# Reading an antibody interface with GINS subunit PSF1

The target is the probable DNA replication complex GINS protein PSF1 of Dictyostelium discoideum, and the binder is an antibody Fv.

Target sequence: MFTKTAIELIKELRGTDSIPHYNDTSIKATIDEMIALYEDLIKTITEHKEQKKEPFYLQHAITFHNSINRDKRCILAYLNERLNRIKEYRWSSGQSLLPDQLKERLSQNEIQFFSEYDKILTEYNSKVGLDLTIDPQPPKELYIEVRVIKELGEVVLNSGCTVNLNLNTTHFLKRSDITNLVKNGSLEHII

Starting design: VH: QVQLVQSGAEVKKPGASVKVSCKAFGYTFTGYYMHWVRQAPGQGLEWVGWIYPNSGGTKYAQKFQGRVTMTRDTSISTAYMELSRLRSDDTAVYYCARLGDHYRSSGFYFDYWGQGTMVTVSS VL: DIQMTQSPSSVSASVGDRVTIACRASQSISNYLNWYQQRPGKAPQLLIYAASSLQSGVPSRFSGSGSGTDFTLTINSLQPEDFATYYCQQYYSTPYTFGGGTKLEIK

Every structure and every verdict on binding here comes from computation, not measurement. Numbering runs sequentially along each chain.

The starting design, the initial baseline, lies across target helices and loops. In heavy-chain CDR-H3, Tyr103 nestles among target Asp17, Ser18, Ile19, Arg85 and Glu88. Heavy-chain Lys59, Asp101 and Arg104 form salt bridges with target Glu104, Arg105 and Glu88, respectively. The light-chain loops follow the target from Gln95 to Gln101.

## Heavy-chain Y52F and H102S

Problem: Heavy-chain Tyr52 rests against target His21, while heavy-chain His102 has no lasting contact. What follows from removing the tyrosine hydroxyl and shrinking the histidine to serine?

Solution: The pair is predicted to be neutral and is not kept. Phe52 still meets target His21, suggesting that the ring suffices for this contact. Ser102 hydrogen-bonds to the backbone and side chain of target Asp17, without a net gain.

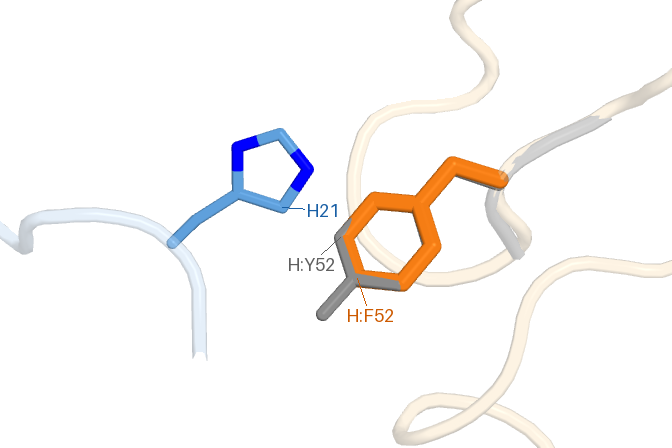
Heavy-chain Y52F is overlaid on the new pose, with the old side chain gray, the new one orange and target His21 blue. The close-ups each come from a single predicted structure, whose polar contacts are dashed; the text goes by what most predictions agree on, which may be fewer bonds.

## Heavy-chain H102S and G107A

Problem: Neither His102 nor Gly107 in heavy-chain CDR-H3 steadily touches the target. How do serine and alanine compare?

Solution: Predicted affinity is about the same, so the baseline stays. Ser102 again hydrogen-bonds to target Asp17, while the added methyl of Ala107 apparently finds nothing to rest on.

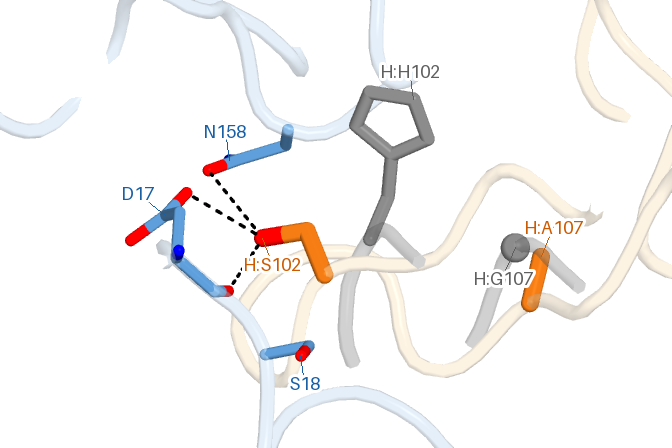
Heavy-chain H102S and G107A appear with target Asp17, Ser18 and Asn158.

## Heavy-chain L99E and H102S

Problem: Heavy-chain Leu99, at the base of CDR-H3, lies against target Gln101. What happens when it becomes glutamate and the unengaged heavy-chain His102 becomes serine?

Solution: The variant is predicted to weaken binding and is dropped. Glu99 forms a salt bridge with target Arg105, but heavy-chain Asp101 loses its own, and Ser102 only grazes the target. The two carboxylates may compete for one arginine, although L99E is not tested alone.

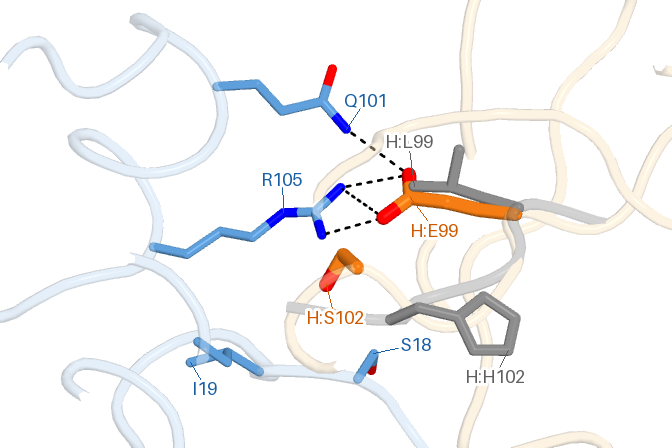
Heavy-chain L99E and H102S are shown with target Ser18, Ile19, Gln101 and Arg105.

## Heavy-chain H102S and light-chain S30Y

Problem: Light-chain Ser30 in CDR-L1 just brushes target Gln95 and Leu97. What does tyrosine do here, alongside serine in place of the unengaged heavy-chain His102?

Solution: The variant comes out level in the prediction and is set aside. Tyr30 lies against both target residues, while Ser102 scarcely reaches target Asp17. Light-chain Tyr32 loses its packing with target Leu97, so one ring may simply take over from another.

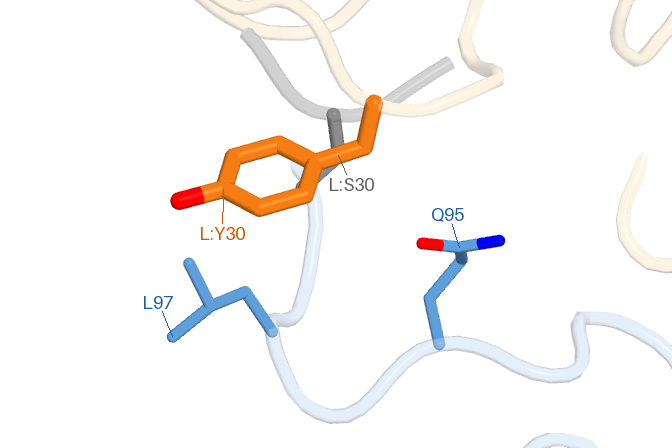
Light-chain S30Y is drawn beside target Gln95 and Leu97.

## Heavy-chain H102N

Problem: Heavy-chain His102 has no regular partner on the target. Does exchanging its ring for a smaller amide matter?

Solution: Predicted affinity is higher, and H102N enters the baseline. Asn102 has no steady contact either. Elsewhere, heavy-chain Tyr33 gains hydrogen bonds to target His21 and the Glu104 backbone, and target Glu104 trades its salt bridge with heavy-chain Lys59 for a hydrogen bond with heavy-chain Trp50. Local contacts do not explain the gain, which may reflect a shift in seating.

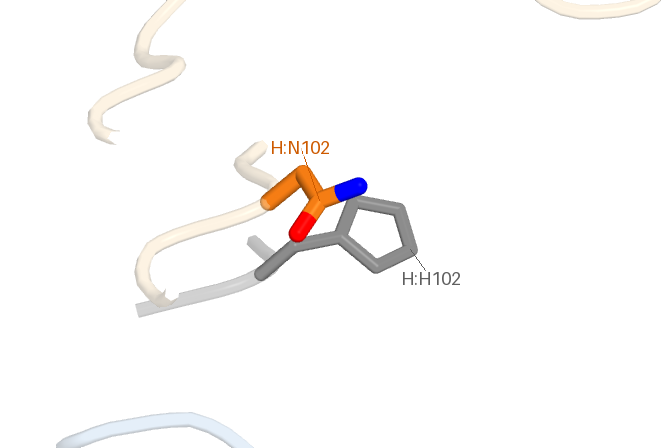
Heavy-chain H102N is shown with no target residue near enough to draw.

## Heavy-chain S106A

Problem: Heavy-chain Ser106 in CDR-H3 sits against target Tyr89. What is the effect of removing its hydroxyl?

Solution: The substitution is predicted to be neutral and is not retained. Ala106 fits against target Tyr89, Ser92 and Ser93, suggesting that a small side chain serves with or without the hydroxyl.

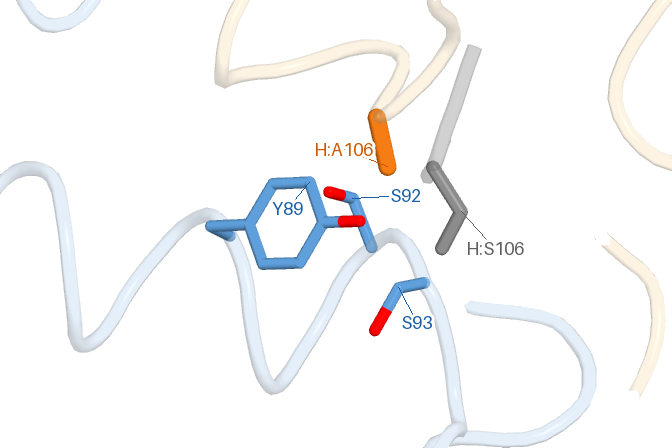
Heavy-chain S106A appears with target Tyr89, Ser92 and Ser93.

## Heavy-chain N102T

Problem: Heavy-chain Asn102 makes no persistent target contact. How does the beta-branched threonine fare there?

Solution: It comes out behind in the prediction, so Asn102 stays. Thr102 touches target Asp17 and hydrogen-bonds to its backbone, but the heavy-chain Tyr33 and Trp50 hydrogen bonds that arrived with asparagine disappear. The local contact may come at the expense of the wider fit.

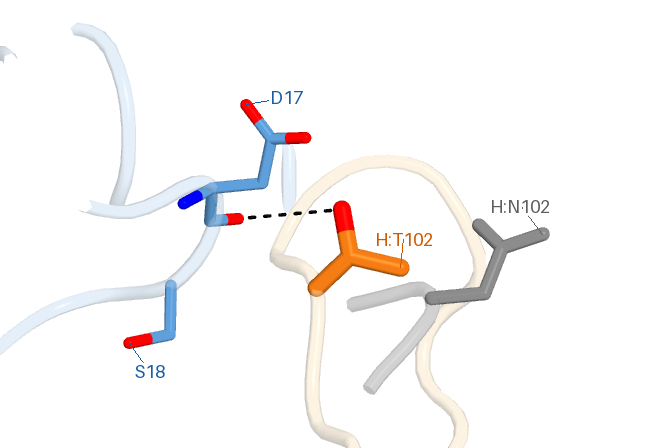
Heavy-chain N102T is shown near target Asp17 and Ser18.

## Heavy-chain L99Q with light-chain A50K and T94Y

Problem: Heavy-chain Leu99 touches target Gln101, light-chain Ala50 in CDR-L2 lacks a steady partner, and light-chain Thr94 in CDR-L3 hydrogen-bonds to target Asp100. What do glutamine, lysine and tyrosine do in their places?

Solution: Together they are predicted to strengthen binding, and all join the baseline. Gln99 hydrogen-bonds to target Gln101, and Lys50 to the backbone and side chain of target Ser92. Tyr94 keeps the backbone bond to target Asp100, spreads over Asp100, Gln101 and Glu104, and hydrogen-bonds to the last. Long polar side chains plausibly suit this polar surface, but no single substitution can be credited.

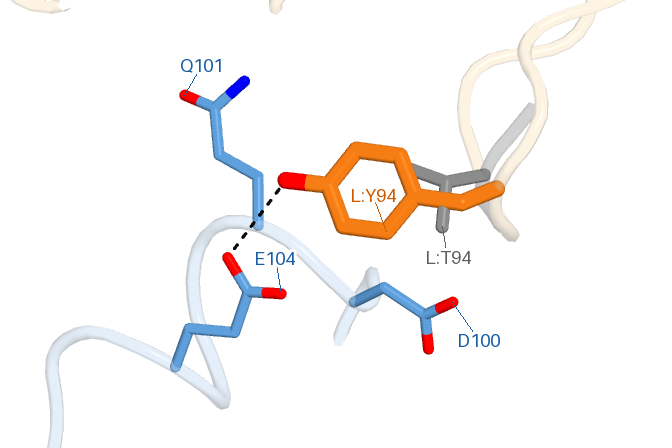
Light-chain T94Y is drawn with target Asp100, Gln101 and Glu104.

## Heavy-chain N102S and light-chain Y96W

Problem: Heavy-chain Asn102 now grazes target Asp17, and light-chain Tyr96 in CDR-L3 hydrogen-bonds to target Gln101. What changes with serine and tryptophan?

Solution: Predicted affinity hardly moves, and neither is adopted. Ser102 hydrogen-bonds to target Asp17, Trp96 leans on target Gln101 without the hydrogen bond, and heavy-chain Arg104 loses its salt bridge to target Glu88. Gains and losses may cancel.

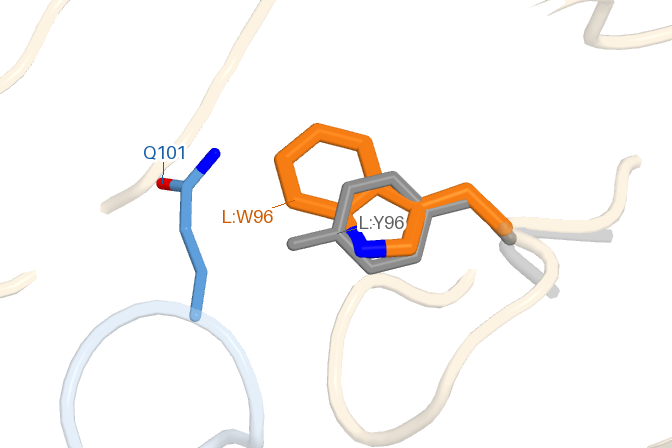
Light-chain Y96W appears beside target Gln101.

## Heavy-chain S105H and light-chain Y96H

Problem: The backbone of heavy-chain Ser105 hydrogen-bonds to target Ser92, while light-chain Tyr96 bonds to target Gln101. What if both become histidine?

Solution: The pair is predicted to be slightly deleterious, and the baseline holds. His105 preserves the backbone bond, but His96 hardly reaches target Gln101. The shorter reach at light-chain position 96 is a possible cause, though this variant does not isolate it.

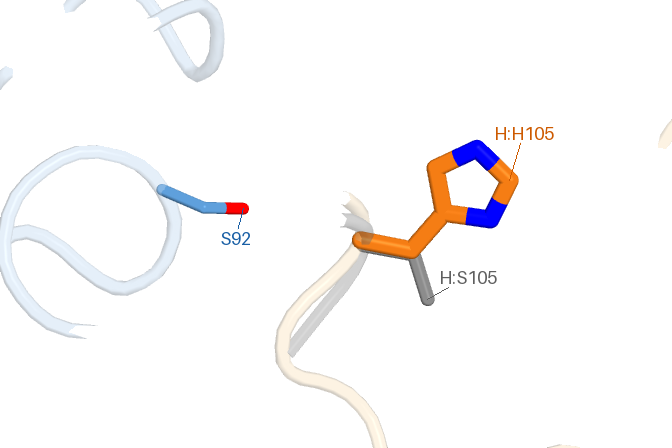
Heavy-chain S105H is shown with target Ser92.

## Heavy-chain G100V

Problem: Heavy-chain Gly100 in CDR-H3 has no stable target contact. What comes of replacing this flexible residue with valine?

Solution: The change is predicted to be neutral, leaving the baseline as it is. Val100 also lacks a steady partner. Heavy-chain Phe108 exchanges contact with target Pro99 for Tyr89, among other shifts, suggesting that the loop adjusts without a net benefit.

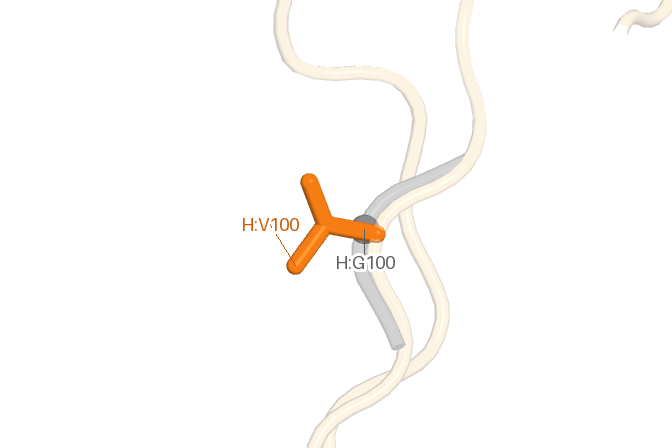
Heavy-chain G100V appears with no target residue close enough to include.

## Heavy-chain S105N

Problem: Heavy-chain Ser105 in CDR-H3 holds target Ser92 through a backbone hydrogen bond. How does asparagine compare?

Solution: The prediction is essentially a tie, and serine remains. Asn105 makes the same bond, as histidine does, probably because this backbone contact depends little on the side chain.

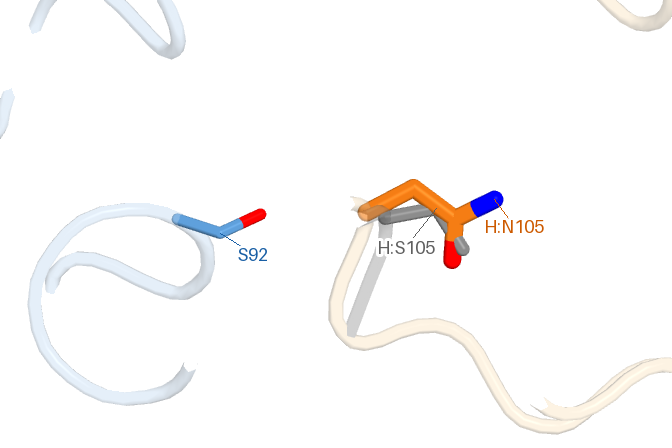
Heavy-chain S105N is drawn next to target Ser92.

## Heavy-chain G100V and N102S

Problem: Heavy-chain Gly100 has no steady partner, and heavy-chain Asn102 only skims target Asp17. What happens when valine and serine arrive together?

Solution: The combination is predicted to be beneficial and becomes the baseline. Ser102 hydrogen-bonds to target Asp17, while Val100 remains unengaged. Light-chain Tyr91 and Tyr92 gain contact with target Pro99 and Leu98, respectively. Since G100V alone is neutral in the prediction, serine appears to help when valine is present. Perhaps valine restricts the loop to a suitable shape, for the Asp17 bond also occurs in variants that gain nothing.

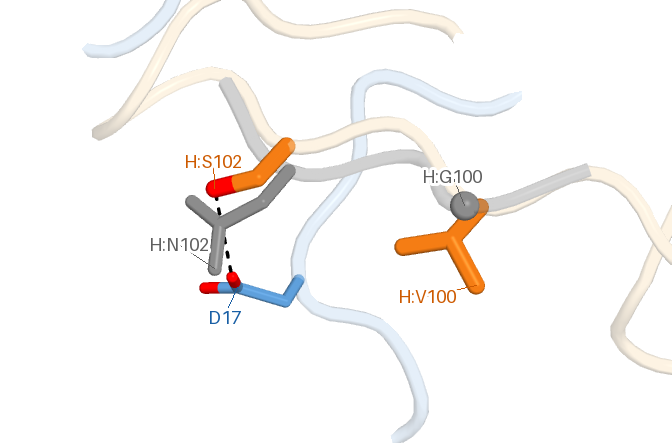
Heavy-chain G100V and N102S are shown with target Asp17.

## Light-chain Y92T

Problem: Light-chain Tyr92 in CDR-L3 covers target Leu97 and Leu98 and shares a backbone hydrogen bond with target Asp100. What does the smaller threonine do?

Solution: Predicted binding is little changed, and tyrosine stays. Thr92 gives up the leucine contacts but keeps the backbone bond, while heavy-chain Trp50 gains contact with target Gln101. The ring may be dispensable, or its loss may be offset elsewhere.

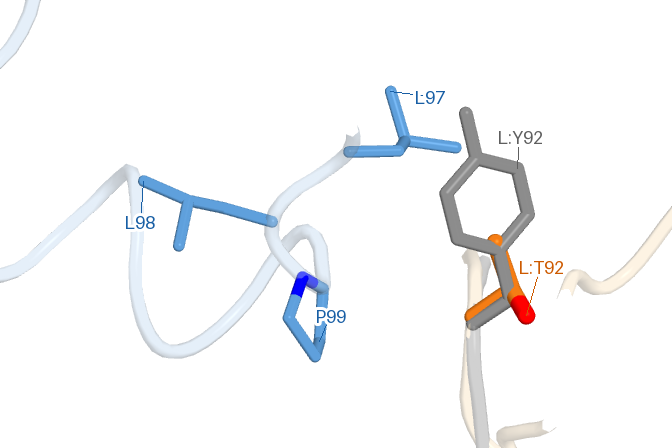
Light-chain Y92T appears with target Leu97, Leu98 and Pro99.

## Heavy-chain Y33S

Problem: Heavy-chain Tyr33 in CDR-H1 lies against target Gln101 and Arg105 and hydrogen-bonds to the arginine. How does serine fare there?

Solution: Predicted affinity is lower, so tyrosine is retained. Ser33 makes only glancing contact with target Gln101, and the bond from heavy-chain Ser102 to target Asp17 also disappears. Serine probably lacks the reach and broad surface needed to engage target Arg105.

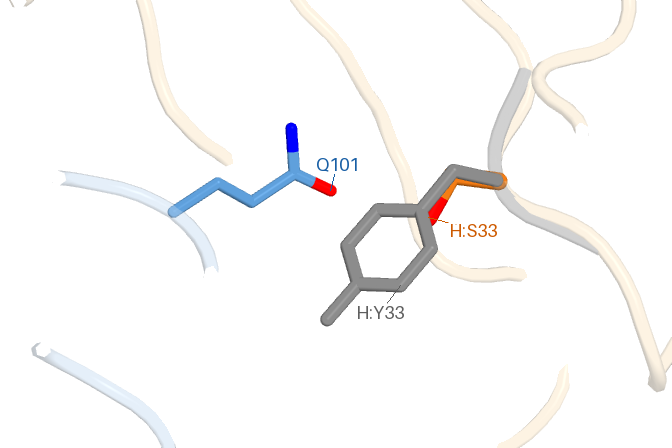
Heavy-chain Y33S is drawn near target Gln101.

## The final design and what the target wants

The best design carries heavy-chain L99Q, G100V and H102S (by way of asparagine), plus light-chain A50K and T94Y. It comes out far ahead of the start in the prediction, with a confidently modelled interface.

Final design: VH: QVQLVQSGAEVKKPGASVKVSCKAFGYTFTGYYMHWVRQAPGQGLEWVGWIYPNSGGTKYAQKFQGRVTMTRDTSISTAYMELSRLRSDDTAVYYCARQVDSYRSSGFYFDYWGQGTMVTVSS VL: DIQMTQSPSSVSASVGDRVTIACRASQSISNYLNWYQQRPGKAPQLLIYKASSLQSGVPSRFSGSGSGTDFTLTINSLQPEDFATYYCQQYYSYPYTFGGGTKLEIK

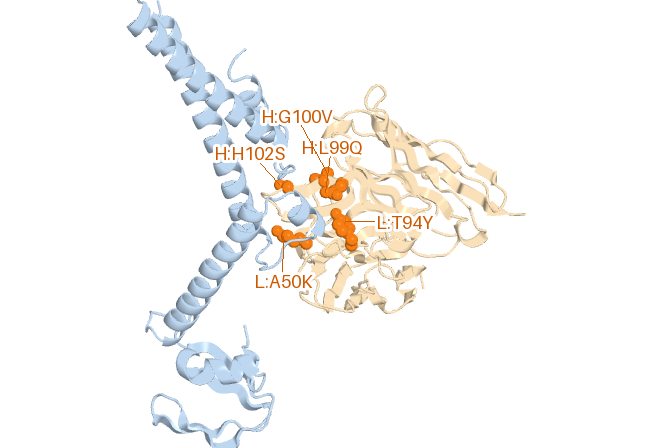
The final complex shows the target in pale blue and the binder in pale orange, with side chains that differ from the start as orange spheres.

The predictions favor aromatic surfaces surrounded by polar partners. Heavy-chain Tyr33 has the most direct support, spanning target Gln101 and Arg105. Heavy-chain Tyr103 and Phe108 also pack broadly, and heavy-chain Lys59 and Asp101 complement target Glu104 and Arg105, though these four binder positions are never varied.

Heavy-chain Gln99 with light-chain Lys50 and Tyr94 is favored as a set, offering hydrogen bonds to target Gln101, Ser92 and Glu104. Heavy-chain position 102 depends on context: asparagine is preferred to histidine or threonine alongside Gly100, and serine to asparagine alongside Val100. Heavy-chain position 105 tolerates asparagine, heavy-chain 106 alanine, and light-chain 92 threonine.

The predictions disfavor serine at heavy-chain 33 and threonine at heavy-chain 102. Paired substitutions also argue for caution with an acid at heavy-chain 99 and, more mildly, histidines at heavy-chain 105 and light-chain 96. Since a new contact often displaces another, each substitution is best judged across the whole modelled interface.